Researcher: What is the target, and where does the binder sit?

Modeller: It is a Bacillus protein known as group-specific protein, possibly just one domain of it. The binder, a nanobody, sits on a surface made mostly of beta strands. All structures and binding effects here are predictions rather than measurements, and may be mistaken.

Researcher: These are the sequences, each numbered consecutively rather than by an antibody scheme.

Target: MPKMKLINFDTYRNSIVLFENTGESISVSAHFQFFEGSESYIQGFIDNEQVIHFKSNNPGPTISIYQFTPKNITKLIISSENRTHGMVTLYTSET

Starting nanobody: EVQLVESGGGLVQPGGSLRLSCAASGRTSNAQEMGWYRQAPGKGRELVAGISVANGSTGYADSVKGRFTISRDNAKNTLYLQMNSLRPEDTAVYYCAFLVKDTSGGHNNFKLYWGQGTLVTVSS

Predicted complex (target, then binder):
């Protein structure tokens, strides 16, 4: 059964590792919610190879949503040159 | 349309417990995720606990893990948050929210529905 993890973030000009597995890649899906004013860059990797990249910009006034279906990754990062403010629900295969 | 009504908030001493309820009505069959959020005075709203409709998996913010438990009763269309070992920093307005997939017009859209909130105050 996939494990659910919740992460709240409110950071400015910074990078956050949302998920990292130092072994095999595992199946990850995610559901992001971005508050008004959030500018975010989402990157997913298998080791050093980028396999997910997405830019999100929410001018508001409502919450913006980004979701990706299961992908095998070893690392997931969110970053911003401005503010990234919101939350993510991660579903990971449990090993 | 989804309508959500929270209840169960109140004043409690540190170390105490409260159980919040969220009664849902309307078109809830397309809900993907349900959750509890909170907003303390002067702070941003944060996701506290979530539950997946598809598989029943639950998740918690680190600040409440081991103290709070999310659950649902599908027959009553009700979401619960059991809050134990309450601390002053848990003081906030608590909101339930349903993330609903809306496929009207042939497009995949998501709407986040909120309740009115219920105040929890933890103070000696």
């Amino acid at each position: 059964m996939p494990k659910m993890k919740l992460i709240n973030f409110d950071t400015y000009r910074n990078s956050i590792v949302l998920f990292e597995n130092t072994g095999e890649s595992i199946s990850v899906s995610a559901h992001f919610q971005f508050f008004e004013g959030s500018e975010s860059y989402i990157q997913g990797f298998i080791d050093n190879e980028q396999v997910i990249h997405f830019k999100s910009n929410n001018p508001g006034p409502t919450i913006s949503i980004y979701q990706f279906t299961p992908k095998n990754i070893t690392k997931l990062i969110i970053s911003s040159e401005n503010r990234t403010h919101g939350m993510v629900t991660l579903y990971t295969s449990e090993t | 349309e989804v309508q959500l009504v929270e209840s169960g908030g109140g004043l409690v001493q540190p170390g105490g417990s409260l159980r919040l309820s969220c009664a849902a009505s309307g078109r809830t069959s397309n809900a993907q995720e349900m959750g509890w959020y909170r907003q303390a005075p002067g702070k941003g709203r944060e996701l506290v606990a979530g539950i997946s409709v598809a598989n029943g998996s639950t998740g918690y913010a680190d600040s409440v893990k081991g103290r709070f438990t999310i659950s649902r009763d599908n027959a009553k269309n009700t979401l619960y948050l059991q809050m134990n070992s309450l601390r002053p920093e848990d003081t906030a307005v608590y909101y339930c929210a349903f993330l609903v997939k809306d496929t009207s017009g042939g497009h995949n859209n998501f709407k986040l529905y909120w309740g009115q909130g219920t105040l929890v105050t933890v103070s000696s």

How do they meet?

Modeller: The nanobody's framework residues Tyr37, Arg45, Glu46 and Leu47 cover target Leu6, Asn8, Gln33, Phe35 and Met87. Its variable loops, the CDRs, reach target Pro2, His31, Ile65, Gln67, Thr89 and Tyr91. This is the first parent sequence, and all mutations are in the nanobody.

Researcher: What happens with glycine 50 to arginine, serine 52 to aspartate and leucine 112 to threonine?

Modeller: Computed binding goes down sharply. In the parent, CDR2's Gly50 grazes target Met4 and Leu6, Ser52 rests against target Tyr91, and CDR3's Leu112 brushes target Gln33 and Ile63. The variant cannot be placed reliably, so its contacts offer no explanation.

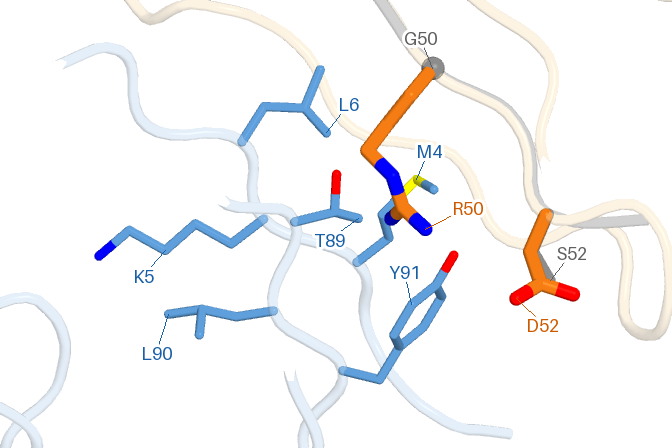
Glycine 50 to arginine and serine 52 to aspartate are overlaid on the parent's pose near target Met4, Leu6 and Tyr91, with old side chains gray, new ones orange and target residues blue. Here and below, any dashes link polar atoms that lie close in one sampled model; the description keeps to bonds found in a majority of the models.

Researcher: And glycine 50 to aspartate, glycine 59 to aspartate and leucine 112 to isoleucine?

Modeller: This variant is predicted to bind far worse, and its position is uncertain. Both glycines lie by target Met4 and Leu6, greasy side chains that may be poor neighbours for carboxylates.

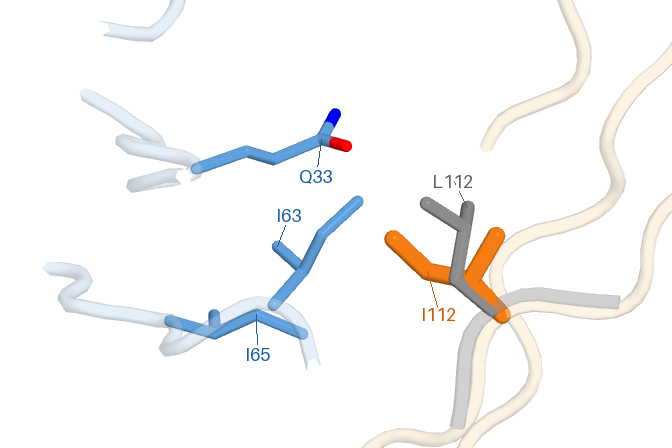
Leucine 112 to isoleucine is overlaid on the parent's pose near target Gln33, Ile63 and Ile65.

Researcher: What about glycine 50 to phenylalanine, serine 52 to leucine and glycine 59 to isoleucine?

Modeller: Predicted affinity decreases greatly. Hydrophobic groups might seem suited to nearby target Met4, Leu6 and Tyr91, but no dependable complex emerges. Their combined bulk may not fit.

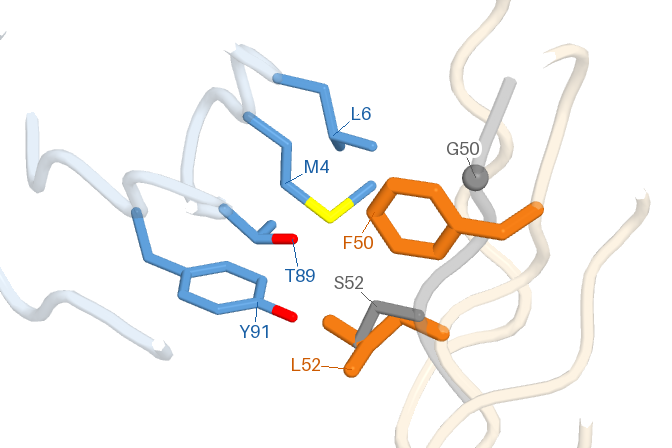
Glycine 50 to phenylalanine and serine 52 to leucine appear with target Met4, Leu6, Thr89 and Tyr91.

Researcher: Threonine 58 to serine, leucine 99 to methionine and leucine 112 to arginine?

Modeller: Computed binding is about level, so the parent sequence stays. Position 58 still skims target Met4, Met99 leans on target His31 as leucine did, and Arg112 remains peripheral. The binder's Glu33 and Asn55 gain contact with target Met4 and Pro2 respectively, without evident benefit.

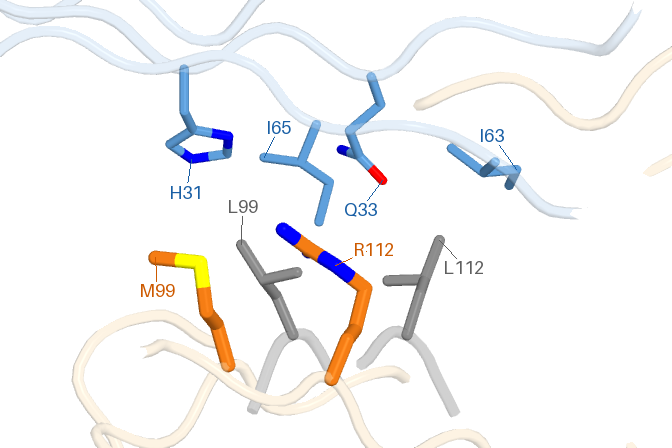
Leucine 112 to arginine and leucine 99 to methionine appear with target His31, Gln33, Ile63 and Ile65.

Researcher: How about glutamate 33 to aspartate, serine 52 to aspartate and phenylalanine 110 to leucine?

Modeller: It underperforms badly in silico, with no trustworthy placement. In the parent, CDR1's Glu33 hydrogen-bonds to target His31 and Tyr91, and CDR3's Phe110 covers target Ile65 and Gln67. Smaller replacements may fall short of those partners.

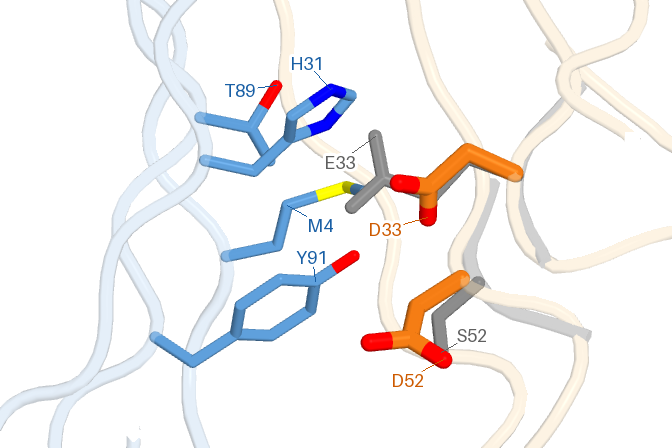
Glutamate 33 to aspartate and serine 52 to aspartate are overlaid on the parent's pose near target His31 and Tyr91.

Researcher: And glutamate 33 to tyrosine, glycine 50 to arginine and serine 52 to aspartate?

Modeller: Predicted affinity increases, and this becomes the parent sequence. Tyr33 lies against target His31 and keeps glutamate's hydrogen bond to target Tyr91, though not the one to the histidine. Arg50 reaches where glycine could not, along target Leu6 to hydrogen-bond with target Gln33 and Thr89. Asp52 hydrogen-bonds to target Tyr91, which serine only touched.

Elsewhere, the binder's Arg45 gains a backbone hydrogen bond with target His85, Leu112 settles on target Ile63, and Leu99 shifts from target His31 to Ile65. The first variant also had Arg50 and Asp52, so their value apparently depends on having Tyr33, keeping Leu112, or both.

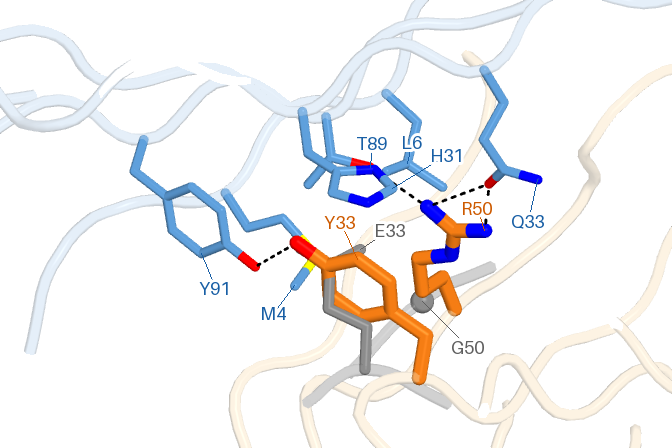
Glutamate 33 to tyrosine and glycine 50 to arginine appear with target Leu6, His31, Gln33, Thr89 and Tyr91.

Researcher: From that parent, what about serine 29 to aspartate, tyrosine 33 to arginine and arginine 50 to glycine?

Modeller: Computed binding goes down steeply. Arg33 hydrogen-bonds to target Thr89 but gives up tyrosine's contacts with target His31 and Tyr91. Gly50 loses arginine's hydrogen bonds and only grazes target Met4 and Leu6. Position 29 has no lasting contact either way, so the other mutations probably matter more.

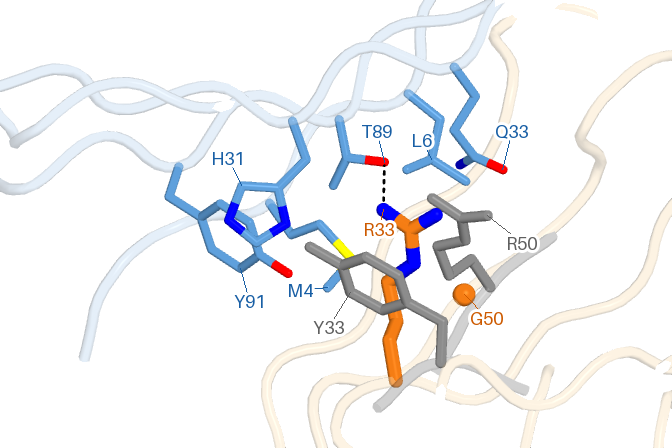
Tyrosine 33 to arginine and arginine 50 to glycine appear with target His31, Gln33, Thr89 and Tyr91.

Researcher: Tyrosine 33 to phenylalanine, aspartate 52 to tryptophan and asparagine 55 to glutamine?

Modeller: Together they are predicted to weaken binding greatly, leaving the complex unresolved. Phenylalanine lacks tyrosine's hydroxyl, and tryptophan replaces a small carboxylate with bulky rings, so the parent's hydrogen bonds to target Tyr91 are plausibly lost.

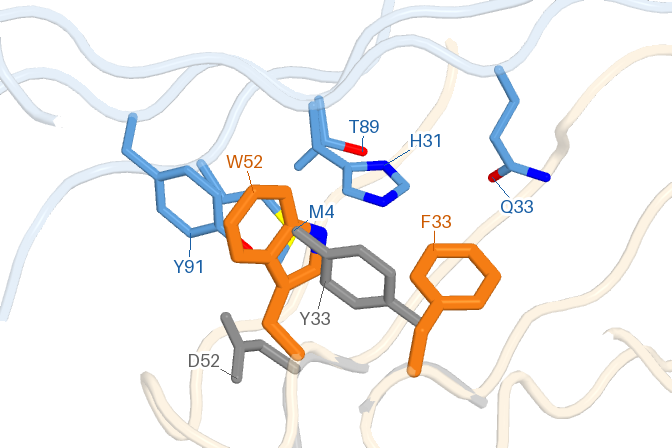
Aspartate 52 to tryptophan and tyrosine 33 to phenylalanine are overlaid on the parent's pose near target His31 and Tyr91.

Researcher: What of arginine 50 to glycine, asparagine 55 to aspartate and serine 57 to aspartate?

Modeller: The variant is predicted to bind much worse and has no reliable placement. The parent's Asn55 and Ser57 only skim the target, so losing Arg50's bonds to target Gln33 and Thr89 seems the likelier cause, though added negative charge could contribute.

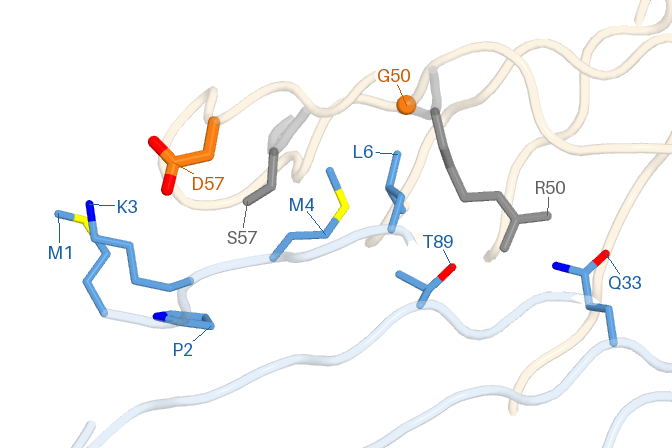
Arginine 50 to glycine and serine 57 to aspartate appear with target Pro2, Met4, Gln33 and Thr89.

Researcher: Tyrosine 33 to asparagine, serine 57 to isoleucine and leucine 112 to phenylalanine?

Modeller: Predicted affinity decreases sharply, and the new contacts are unknown. Asparagine may be too short to span target His31 and Tyr91, while phenylalanine may not fit leucine's place against target Ile63.

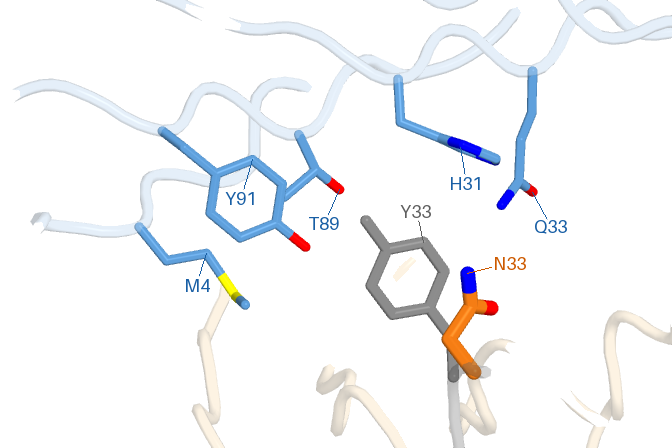
Tyrosine 33 to asparagine appears with target His31, Thr89 and Tyr91.

Researcher: And tyrosine 33 to valine, glycine 59 to glutamine and leucine 112 to valine?

Modeller: This underperforms heavily in silico, without a clear binding arrangement. Val33 offers neither a ring for target His31 nor a hydroxyl for target Tyr91. Gln59 might also crowd target Met4 and Leu6, and Val112 might miss target Ile63.

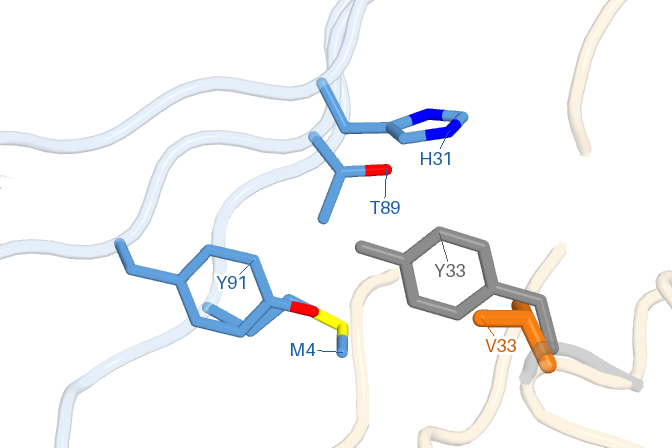
Tyrosine 33 to valine is overlaid on the parent's pose near target His31 and Tyr91.

Researcher: What about arginine 50 to asparagine, aspartate 52 to methionine and phenylalanine 110 to isoleucine?

Modeller: Computed binding goes far down, and the geometry is uncertain. Asparagine probably cannot match arginine's reach to target Gln33 and Thr89, methionine is a poor hydrogen-bond partner for target Tyr91, and isoleucine removes the flat ring over target Ile65.

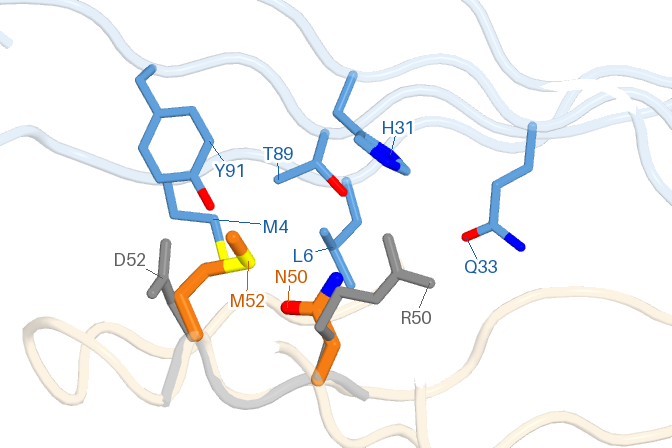
Arginine 50 to asparagine and aspartate 52 to methionine are overlaid on the parent's pose near target Gln33, Thr89 and Tyr91.

Researcher: Asparagine 55 to aspartate, glycine 59 to alanine and phenylalanine 110 to tyrosine?

Modeller: These are predicted to weaken binding severely. They add just a charge near target Met1 and Tyr91, a methyl near target Met4 and Leu6, and a hydroxyl near target Ile65 and Gln67. With no credible complex, the contacts don't explain so large a loss.

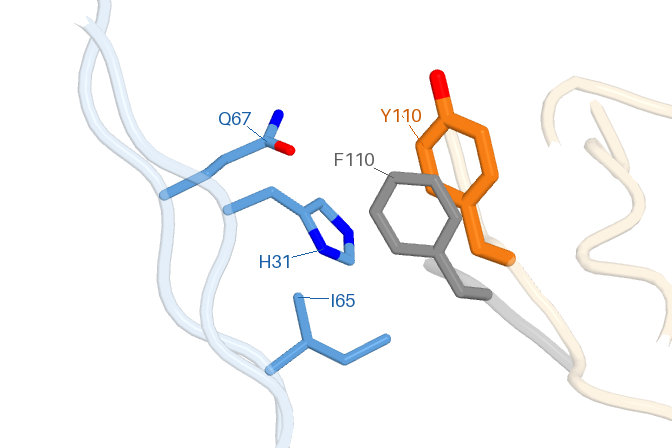
Phenylalanine 110 to tyrosine is overlaid on the parent's pose near target His31, Ile65 and Gln67.

Researcher: How about tyrosine 33 to tryptophan, arginine 50 to isoleucine and serine 57 to lysine?

Modeller: That variant is predicted to bind far worse and cannot be positioned with confidence. Isoleucine could touch target Leu6, but its side chain cannot hydrogen-bond to target Gln33 or Thr89. Tryptophan, though aromatic, may not reproduce tyrosine's bond to target Tyr91.

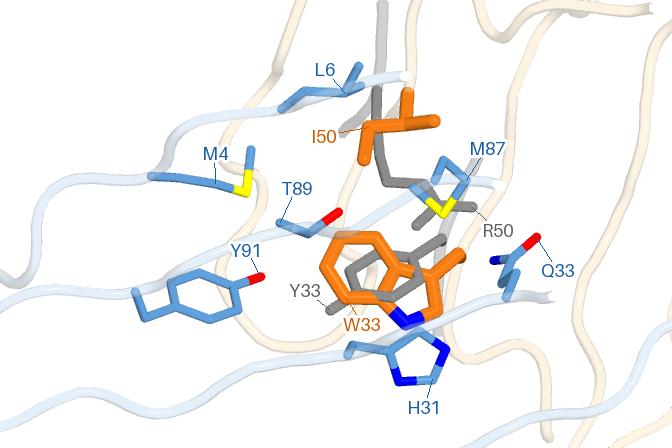
Tyrosine 33 to tryptophan and arginine 50 to isoleucine appear with target Leu6, His31, Gln33 and Tyr91.

Researcher: Arginine 50 to asparagine, asparagine 55 to glycine and threonine 58 to glutamate?

Modeller: Predicted affinity decreases greatly, with no settled arrangement. The parent's Asn55 and Thr58 make only glancing contact, so suspicion falls on shortening Arg50, which bridges target Gln33 and Thr89.

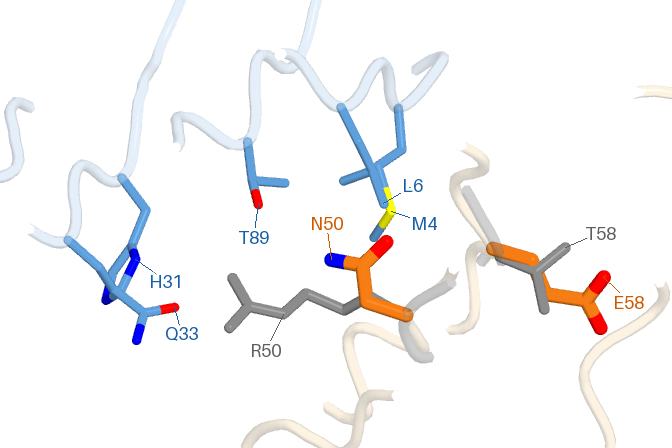
Arginine 50 to asparagine and threonine 58 to glutamate are overlaid on the parent's pose near target Met4, Gln33 and Thr89.

Researcher: And methionine 34 to leucine, asparagine 55 to glutamine and threonine 58 to lysine?

Modeller: This outperforms the parent sequence in silico and replaces it. Gln55, a methylene longer than asparagine, now rests against target Tyr91 instead of brushing it. Leu34, like methionine, has no lasting target contact, and Lys58 grazes target Met4 as threonine did. Glutamine's reach is the visible explanation, but the other mutations could act indirectly, and Gln55 did not rescue the earlier variant with Phe33 and Trp52.

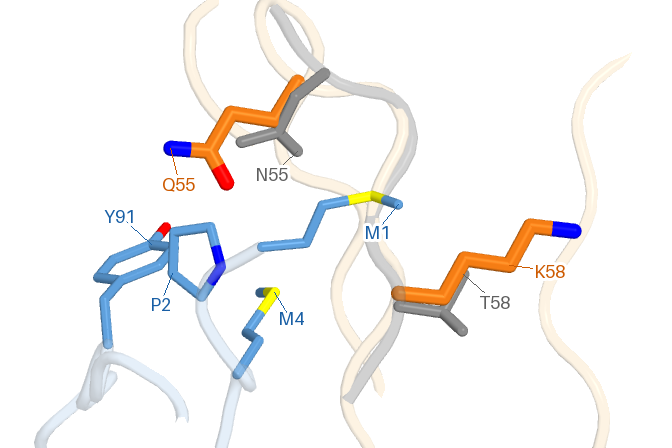
Asparagine 55 to glutamine and threonine 58 to lysine appear with target Met1, Pro2, Met4 and Tyr91.

Researcher: From there, arginine 50 to glycine, glutamine 55 to asparagine and lysine 58 to threonine?

Modeller: Computed binding goes down sharply, and no convincing complex forms. The parent's Arg50 lies along target Met4 and Leu6 while bonding to target Gln33 and Thr89. Glycine presumably leaves a gap there, and Asn55 may withdraw from target Tyr91.

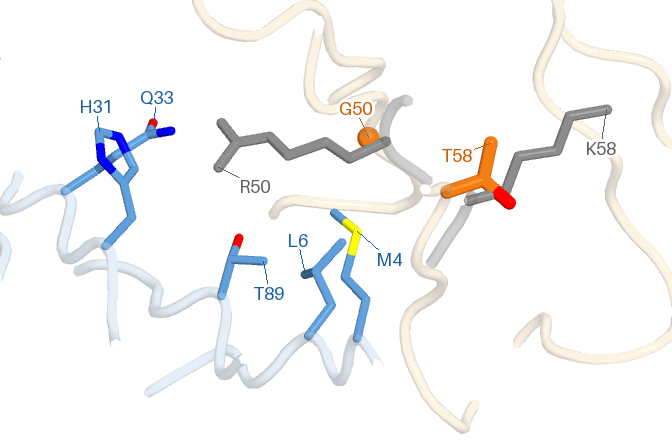
Arginine 50 to glycine and lysine 58 to threonine appear with target Met4, Leu6, Gln33 and Thr89.

Researcher: What about arginine 50 to glycine, glutamine 55 to aspartate and lysine 58 to threonine?

Modeller: It too is predicted to bind far worse than the parent, with its placement unclear. Aspartate instead of asparagine near target Tyr91 brings no rescue, consistent with the missing Arg50 being the shared problem.

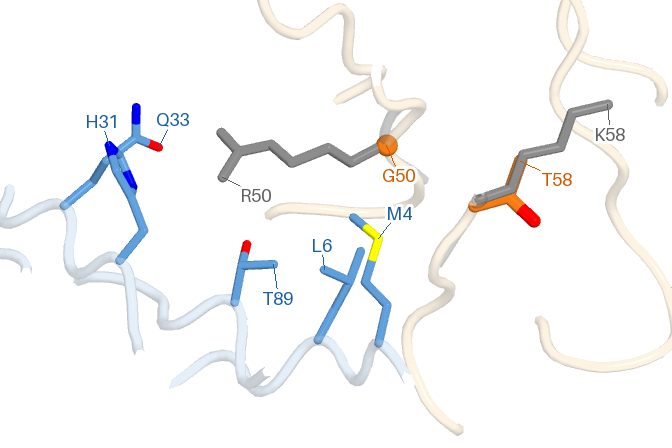
Arginine 50 to glycine and lysine 58 to threonine are overlaid on the parent's pose near target Met4, Leu6, Gln33 and Thr89.

Researcher: Which design comes out best overall?

Modeller: The one carrying Tyr33, Arg50 and Asp52 together with Leu34, Gln55 and Lys58. It is predicted to bind far better than the start, with moderate confidence in the modelled interface.

Final nanobody: EVQLVESGGGLVQPGGSLRLSCAASGRTSNAQYLGWYRQAPGKGRELVARIDVAQGSKGYADSVKGRFTISRDNAKNTLYLQMNSLRPEDTAVYYCAFLVKDTSGGHNNFKLYWGQGTLVTVSS

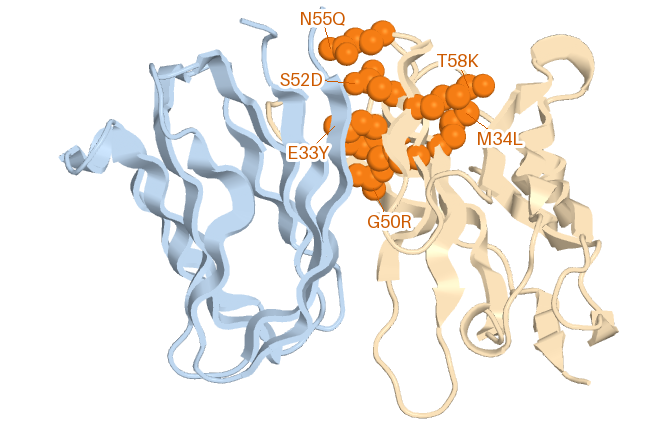
The final complex shows the target in pale blue and the binder in pale orange, with side chains changed from the start as orange spheres.

Researcher: So what does this target want from a binder?

Modeller: The predictions favor arginine at binder position 50, with a long stem for target Met4 and Leu6 and a polar tip for target Gln33 and Thr89. They favor surrounding target Tyr91 with a hydrogen-bonding tyrosine at 33 that also covers target His31, a small acceptor such as aspartate at 52, and glutamine at 55.

Around these, the binder's hydrophobic Leu99, Phe110 and Leu112 cover target Ile65 and Ile63. Its framework residues Tyr37, Arg45, Glu46, Leu47 and Trp114, never varied here, hold the patch around target Asn8, Phe35 and Met87.

The predictions argue against replacing the binder's Tyr33, Arg50, Asp52 or Phe110, even with similar residues, and against enlarging its Gly59 or putting aspartate at 55. Because the mutations came in groups, each preference is an inference, and the best-supported choice is to keep Tyr33, Arg50 and Asp52 together.